Designing a minibinder against ribonuclease D

The surface covered by the binder on ribonuclease D from Brachybacterium is made of several helices, the loops around them and short stretches of strand. It mixes charged, polar and hydrophobic side chains. All structures and binding outcomes described here come from computation, not measurement.

Target sequence: MPIQILDDLTPELAQCIWETGICAVDTETSGLDWRTDRLEICQLFTPSTGPLIVRNRGARPPVLAAVLESRDVQSIYHFAPFDLRFLERYWGIRARRIGCTKTVSRIVNPDLSRGSHSLKPLVRRRLGIELDKGSVRTSDWGARALSSEQLDYAADDVRHLLPLHEQLIAELAEDRRNLYDAMCTYIPADAHREVLGIPDPLTH

Starting binder, 84 residues: MKITKKEAYDEIMDIAARIAEELGLTLKDVDENAEEIVKELFELFENFNNITYEEAYRIMKEAAEKDPKGFLKFVAEFDRKYER

Structure prediction before any mutation:
């Protein structure tokens, strides 16, 4: 399916996502620090919509917000805290029901090195797909027109999250699935705490 | 053309994953203080635009072969600071 570039989701795209009940989500940013770096794009993917790229043009996208804040849609991220902080900081979006492929990967394989849970090695190990992330040296996500290479790069980050997530959760026994579900309720609250500037109350 | 720190984080973590696979390293190997290796690899990150992927791989692999516990300490501290 072709990549769609948008300032916000259309009602028709939102309906497709609601009917699916689950979507992959990622962001591209100007850097790593949600406090000072910009949110540039939010990517989404479902099998029914294909890749969607919502650009940050300054205005909060109300249809995207309604989808991500819905209890009827689970949004799947690779390391959700990063994306959640940027989404809240710049658009006031607080995703309600989430999943996180990095979190479930760590529950399934707790002894692997931290790098082995990053998106590229995880997709390679689990799905046999080599993402072409090392060859893209274009980082201006705020450019007026995104190149075809940037679009393909951004779409690849979301194309595989749903099958990856499905495979990983299928390996969880009931008690570890309950743990994962509990962590998925905690993660949005903890991301919100950080945006509020409240130090982590569980550490010193 | 320059890459962002976000993209440099992604590449360093992919390199770290491949090295851990090659050398059989797991989190059970992380138990040593190796501040020199940690400092050197943080400097690699700050200068990532000035080296090739192959050079970064070589530098990181040499560090991991010399001091695998220090290498894993770097990966943990780097990930804690920049995780995405």
């Amino acid at each position: 399916m072709p990549i769609q570039i948008l300032d916000d989701l259309t009602p028709e795209l939102a309906q497709c996502i609601w009917e699916t009940g689950i979507c992959a989500v990622d962001t591209e940013t100007s850097g790593l620090d949600w406090r000072t770096d910009r949110l540039e794009i939010c990517q989404l993917f479902t099998p029914s919509t294909g890749p969607l790229i919502v650009r940050n043009r300054g205005a909060r996208p109300p249809v995207l917000a309604a989808v991500l804040e819905s209890r009827d849609v689970q949004s799947i991220y690779h390391f959700a805290p990063f994306d959640l902080r940027f989404l809240e900081r710049y658009w006031g979006i607080r995703a309600r029901r989430i999943g996180c492929t990095k979190t479930v990967s760590r529950i399934v394989n707790p002894d692997l090195s931290r790098g082995s849970h990053s998106l590229k090695p995880l997709v390679r190990r689990r799905l046999g797909i080599e993402l072409d992330k090392g060859s893209v040296r274009t980082s201006d996500w705020g450019a007026r027109a995104l190149s075809s290479e940037q679009l393909d790069y951004a779409a690849d980050d979301v194309r595989h999250l749903l099958p990856l997530h499905e495979q990983l959760i299928a390996e969880l026994a009931e008690d570890r699935r309950n743990l994962y579900d509990a962590m998925c309720t905690y993660i949005p609250a903890d991301a919100h705490r950080e945006v509020l500037g409240i130090p982590d109350p569980l550490t010193h | 053309m320059k890459i962002t720190k976000k993209e440099a984080y992604d590449e360093i973590m992919d390199i770290a994953a491949r090295i851990a696979e090659e050398l059989g390293l797991t989190l059970k190997d992380v138990d040593e203080n190796a501040e020199e290796i940690v400092k050197e690899l943080f400097e690699l990150f700050e200068n990532f635009n000035n080296i090739t992927y192959e050079e970064a791989y070589r530098i990181m692999k040499e560090a991991a072969e010399k001091d695998p516990k220090g290498f894993l300490k770097f990966v943990a501290e780097f990930d804690r600071k920049y995780e995405r």

1. The first mutant is Thr4→Ser + Leu27→Asp, both in binder loops. The starting design, our current lead, has no reliable pose and so no contacts to assign. For this mutant, predicted affinity rises, and it becomes the lead. Asp27 forms a backbone-to-backbone hydrogen bond with target Asp111, bonds to the backbone of Arg114 and rests on Ser113, while Ser4 only grazes target Ser139. Aspartate plausibly suits this polar loop better than leucine, though neither mutation is tested alone.

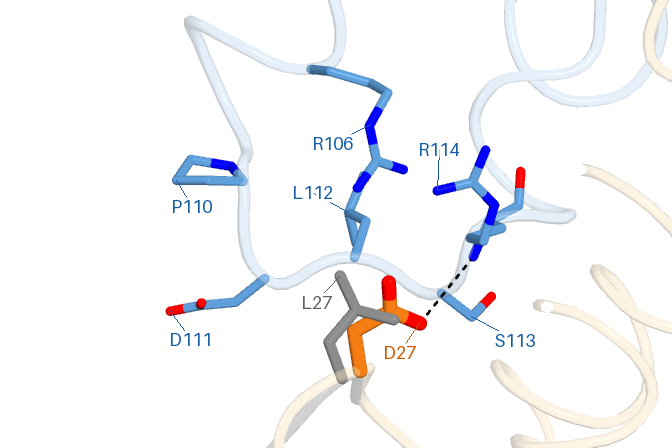
Leu27→Asp beside target Asp111, Ser113 and Arg114, with the old side chain gray, the new one orange and target residues blue. Each close-up shows one of several predicted models, with close polar atoms joined by dashes; the text follows the consensus of the predictions, so the two can differ.

2. Next is Tyr82→Phe + Glu83→Asp. Binder Tyr82, in helix 4, lies against target Leu32, and Glu83, in the following loop, contacts target Phe79 and forms salt bridges with Lys102 and Arg114. Were the binder to take on both, predicted binding would hardly change, so the lead stands. Phe82 keeps the Leu32 contact, suggesting the hydroxyl is dispensable. Asp83 trades its salt bridges for one with target Arg85, but nears the like-charged Glu194.

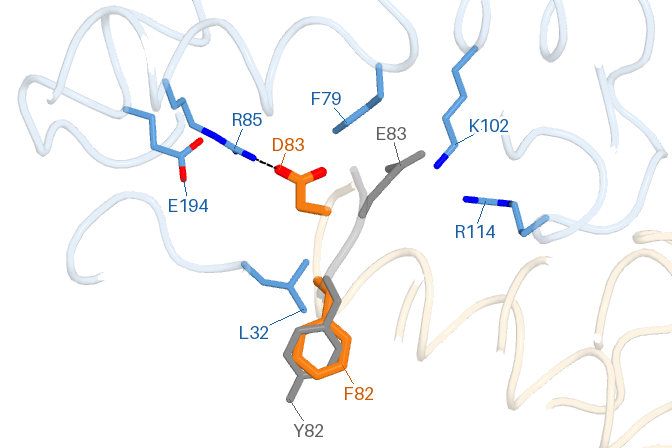
Glu83→Asp + Tyr82→Phe, with target Leu32, Phe79, Arg85, Lys102, Arg114 and Glu194.

3. Consider Lys6→Arg + Ala20→Met + Tyr53→Pro + Glu83→Asp. In helix 1, Lys6 pairs with target Glu28 and touches Leu32 and Phe82, while Ala20 brushes target Ser113. Tyr53, in helix 3, has no steady target contact, and Glu83 is as before. Compared with the current lead, this binder shows a large predicted loss of affinity and is dropped. No reliable pose remains. Proline may disrupt helix 3, or methionine may crowd position 20.

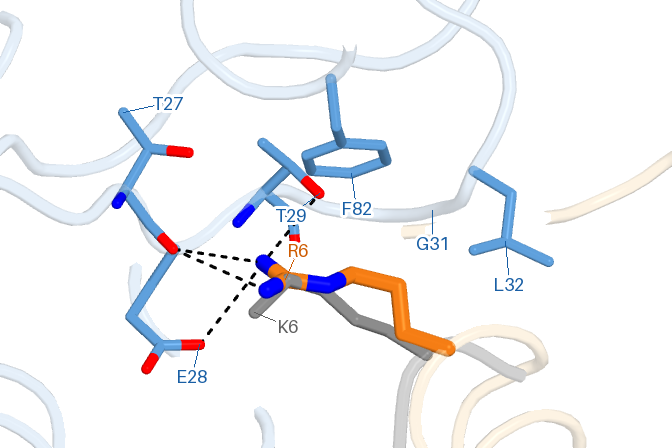
Lys6→Arg, with target Thr27, Glu28, Thr29, Gly31, Leu32 and Phe82.

4. In Met1→Trp + Glu83→Ser, the binder gives up a terminal methionine lying on target Arg137 and the glutamate bridging target Lys102 and Arg114. Predicted affinity stays about level, and the lead is unchanged. Trp1 finds no steady contact, but Ser83 still touches target Phe79 and hydrogen-bonds to Lys102. A charge at position 83 therefore seems optional.

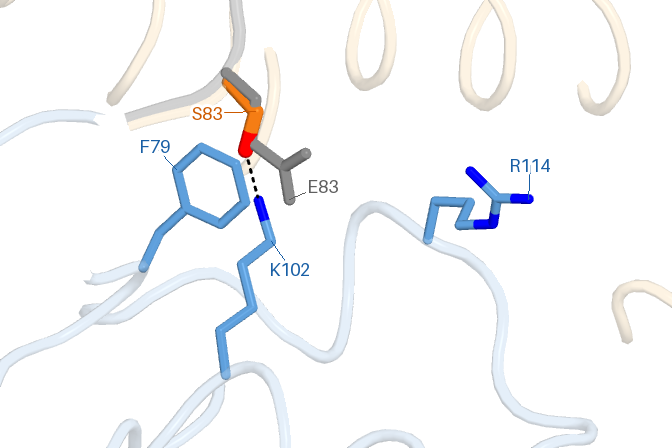
Glu83→Ser, with target Phe79, Lys102 and Arg114.

5. Arg18→Glu + Asp79→Trp alters two charges. Arg18, in helix 1, pairs with target Glu130 while lying against the like-charged Arg124. Asp79, in helix 4, bridges target Lys102 and Arg114. Adopting these mutations would bring a large loss of predicted binding, so they are discarded. The pose becomes uncertain. Tryptophan cannot replace the salt bridges of Asp79, and Glu18 may repel target Glu130; either could contribute.

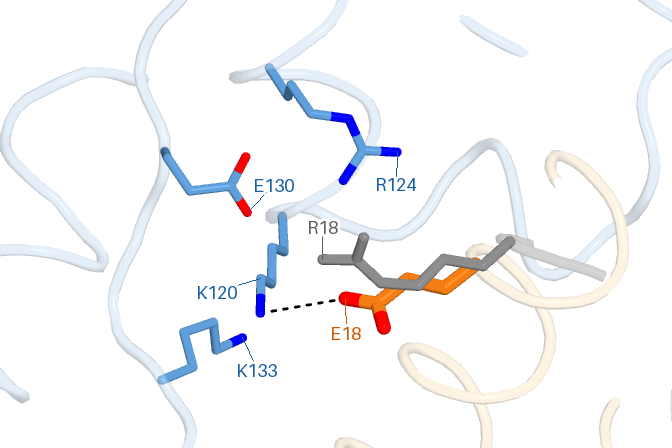
Arg18→Glu, with target Lys120, Arg124, Glu130 and Lys133.

6. Now take Ile3→Leu + Arg18→Phe + Arg84→Gln. Ile3 rests on target Arg137, and Arg18 pairs with target Glu130. The terminal Arg84 bridges target Asp26, touches Phe82 and makes a backbone hydrogen bond with Lys102. Against the current lead, this mutant shows a loss of predicted affinity and is set aside. It has no dependable pose. Two salt bridges are removed at once, but the cause cannot be assigned to any one position.

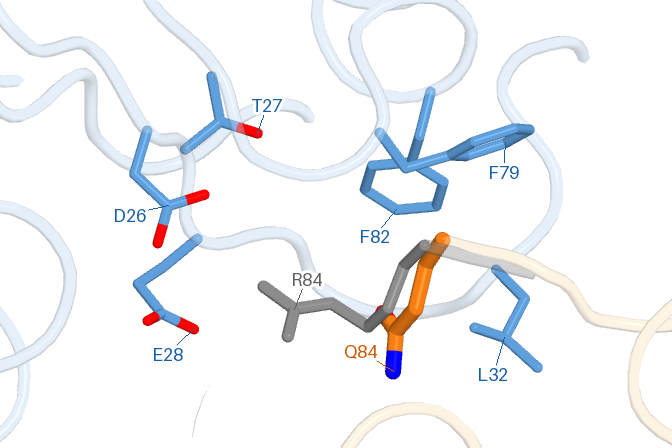
Arg84→Gln, with target Asp26, Thr27, Glu28, Leu32, Phe79 and Phe82.

7. Asp79→Arg + Tyr82→Trp changes the helix 4 residues facing target Lys102 and Arg114, and target Leu32, respectively. For this mutant, predicted affinity falls steeply, and the lead stands. Again no pose is reliable. Arginine would put a positive charge among positive target residues, a likely penalty, although the larger ring at 82 may also fit poorly.

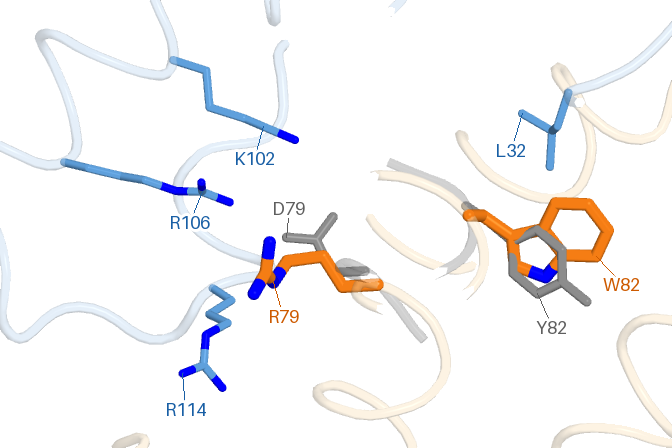
Asp79→Arg + Tyr82→Trp, with target Leu32, Lys102, Arg106 and Arg114.

8. The next mutant is Asp14→Thr + Arg18→Trp. Asp14, in helix 1, bridges target Arg124 and touches Lys120 and Pro121; Arg18 pairs with target Glu130 beside Arg124. With both mutations, predicted binding would be essentially unchanged, so neither is kept. Thr14 retains the Pro121 contact, and Trp18 spreads over target Lys120, Pro121 and Arg124. This packing, with relief of the arginine repulsion, may offset the lost salt bridges.

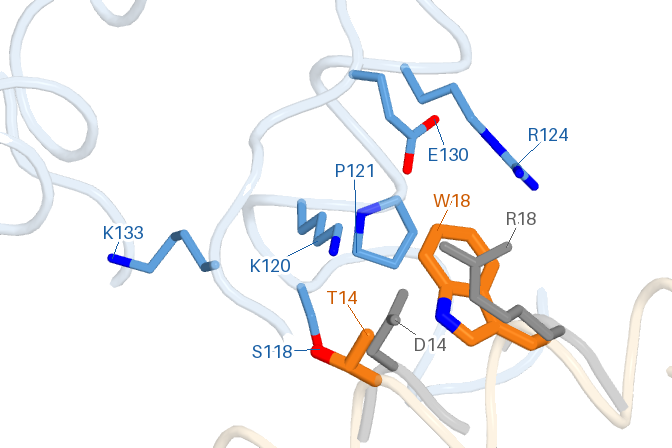
Arg18→Trp + Asp14→Thr, with target Lys120, Pro121, Arg124 and Glu130.

9. Glu11→Arg + Ala20→Lys also lies in helix 1. Glu11 has no steady target contact, and Ala20 only skims target Ser113. Compared with the current lead, this binder shows a large loss of predicted affinity and is dropped. It has no trustworthy pose, and the sparse old contacts explain little. Added positive charge may be unwelcome on this basic surface, or position 20 may lack room.

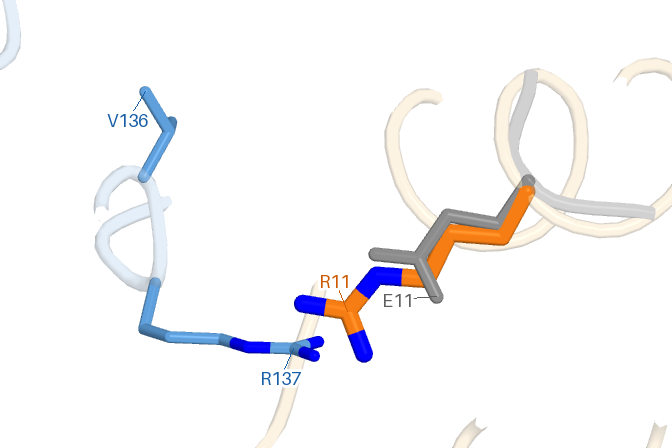
Glu11→Arg laid onto the earlier design's pose, with target Val136 and Arg137.

10. Consider Met13→His + Val75→Trp + Arg84→Glu. Met13, in helix 1, lies on target Arg114; Val75, in helix 4, grazes target Arg114 and Gly115; Arg84 contacts target Asp26, Phe82 and Lys102. Predicted affinity stays about level, leaving the lead in place. His13 hydrogen-bonds to target Ser118, Trp75 covers Gly115 and Ser116, and Glu84 barely reaches the target. Gains and losses may cancel, and Arg84 appears replaceable in this combination.

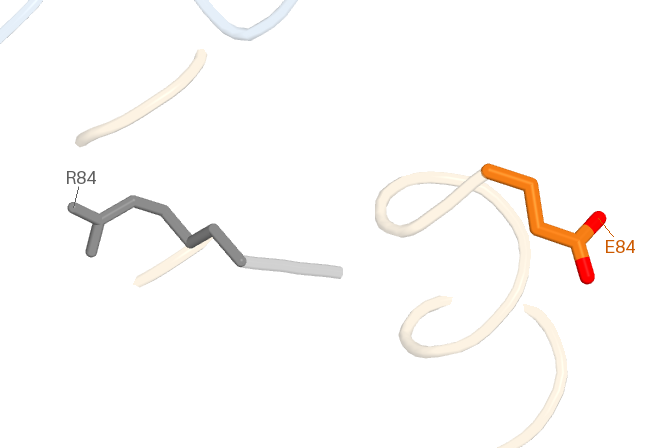
Arg84→Glu, with the old binder laid onto the new pose and no target residue near enough to draw.

11. Next comes Lys6→Arg + Arg80→Lys + Glu83→Ile. Lys6 pairs with target Glu28, Arg80 in helix 4 sits near the like-charged target Arg114, and Glu83 bridges target Lys102 and Arg114. Taking on all three would improve predicted binding, and this mutant becomes the lead. Arg6 bridges target Asp26 and hydrogen-bonds to Thr29 and the backbone of Thr27. Lys80 has no steady target contact, and Ile83 keeps only target Phe79. Arginine's extra hydrogen-bond donors and the eased repulsion may both help, suggesting that mutant 3 suffers from its other mutations.

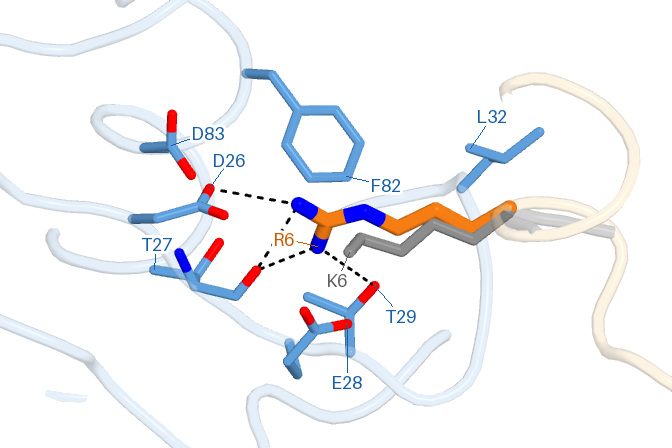
Lys6→Arg, with target Asp26, Thr27, Glu28, Thr29, Leu32 and Phe82.

12. Glu21→Asp + Ile83→Glu shortens a helix 1 residue paired with target Arg124 and restores glutamate where isoleucine touches target Phe79. Against the current lead, this binder shows a gain in predicted affinity and takes over. Asp21 pairs with target Arg125, while Glu83 keeps Phe79 and bridges Lys102 and Arg106. Better charge matching is a plausible reason, though the two contributions cannot be separated.

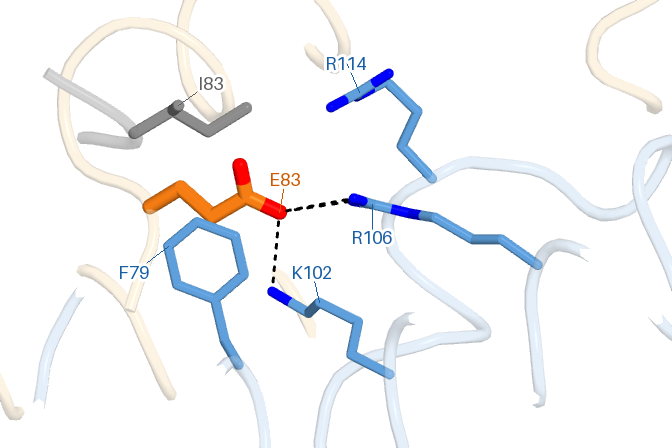
Ile83→Glu, with the old binder laid onto the new pose, beside target Phe79, Lys102, Arg106 and Arg114.

13. Now take Ala17→Ser + Ile51→Pro + Ala56→Gly + Lys73→Arg. Ala17, in helix 1, nestles against target Gly115, Ser116 and Pro121. The others, in a loop, helix 3 and helix 4, have no steady target contact. For this mutant, predicted affinity rises, and all four carry forward. Ser17 adds a hydrogen bond to target Ser116 while staying on Pro121. Pro51 just reaches target Arg137, and the other two remain uninvolved. The new bond is an attractive explanation, but effects on the binder's fold cannot be excluded.

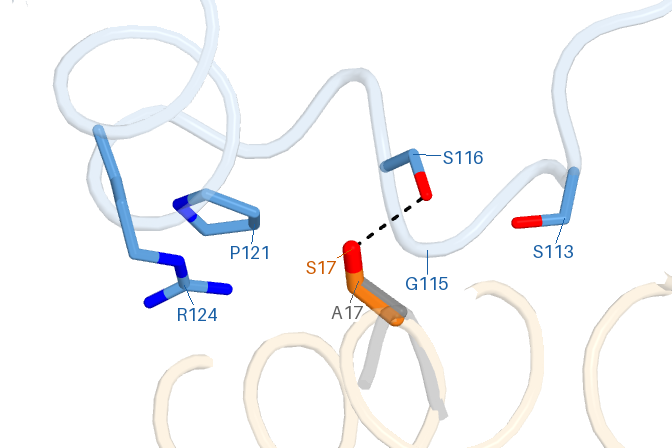
Ala17→Ser, with target Gly115, Ser116 and Pro121.

14. In Lys2→His + Val75→His, both old residues make glancing contacts, Lys2 with target Thr138 and Val75 with target Arg114 and Gly115. Were the binder to take these on, predicted binding would weaken, so the lead stands. His2 still grazes Thr138, and His75 touches Gly115 and hydrogen-bonds to its backbone. Binder Asp14 leaves target Pro121, but the contacts do not clearly explain the loss.

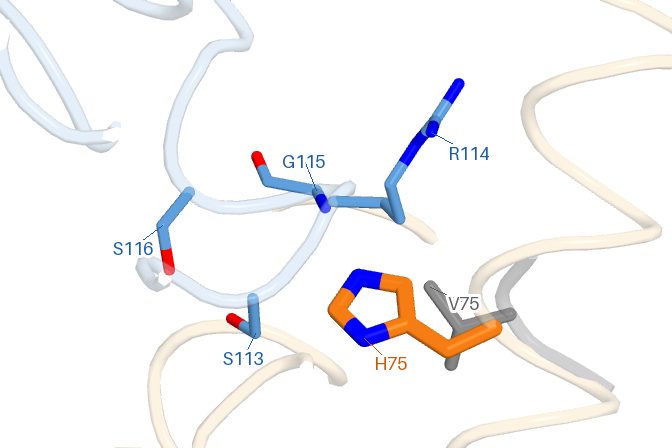
Val75→His, with target Ser113, Arg114, Gly115 and Ser116.

15. Consider Asp27→Asn + Asn50→Ile + Leu72→Gln + Tyr82→Ala. Asp27 holds target Asp111 and Ser113, loop residue Asn50 brushes target Arg137, Leu72 in helix 4 has no steady target contact, and Tyr82 lies on target Leu32. Compared with the current lead, this binder shows a large predicted loss of affinity and is dropped. Asn27 keeps the backbone bond to Asp111, Ile50 still brushes Arg137, and Gln72 skims Ser113. Ala82 scarcely reaches Leu32, and binder Arg6 loses its packing against target Glu28 and Thr29. The missing ring, the lost charge or a loosened binder core could each be responsible.

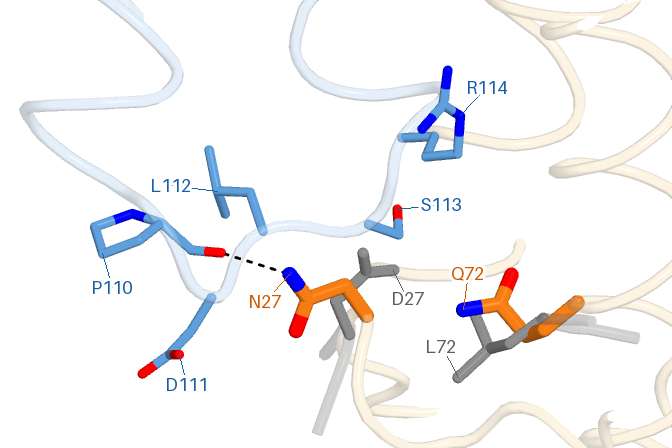
Asp27→Asn + Leu72→Gln, with target Pro110, Asp111, Leu112, Ser113 and Arg114.

The best design is mutant 13, which has a confidently modelled interface and far better predicted binding than the start. It carries Thr4→Ser + Lys6→Arg + Ala17→Ser + Glu21→Asp + Leu27→Asp + Ile51→Pro + Ala56→Gly + Lys73→Arg + Arg80→Lys.

Final sequence: MKISKREAYDEIMDIASRIADELGLTDKDVDENAEEIVKELFELFENFNNPTYEEGYRIMKEAAEKDPKGFLRFVAEFDKKYER

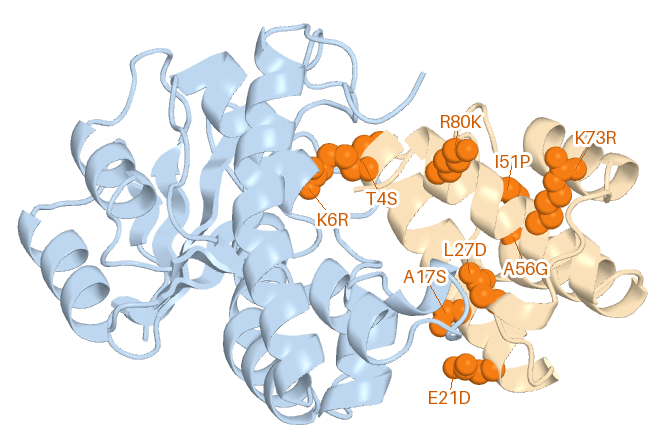
The final complex, with the target pale blue, the binder pale orange and side chains that differ from the start as orange spheres.

What does this target want? Since every mutant combines mutations, the lessons are inferences. The predictions favor acidic side chains facing its basic patches: binder Asp79, supported by the more replaceable Glu83, at target Lys102, Arg106 and Arg114, and binder Glu11, Asp14 and Asp21 at target Arg137, Arg124 and Arg125, respectively. They also favor arginine at binder position 6 against target Thr27 to Thr29, a small hydrogen-bonding residue at 17 against target Ser116, aspartate at 27 along the Asp111 loop, and tyrosine or phenylalanine at 82 on target Leu32. They argue against replacing Asp79, enlarging Ala20, adding positive charge opposite the basic patches, removing the ring at 82 or putting proline within a helix.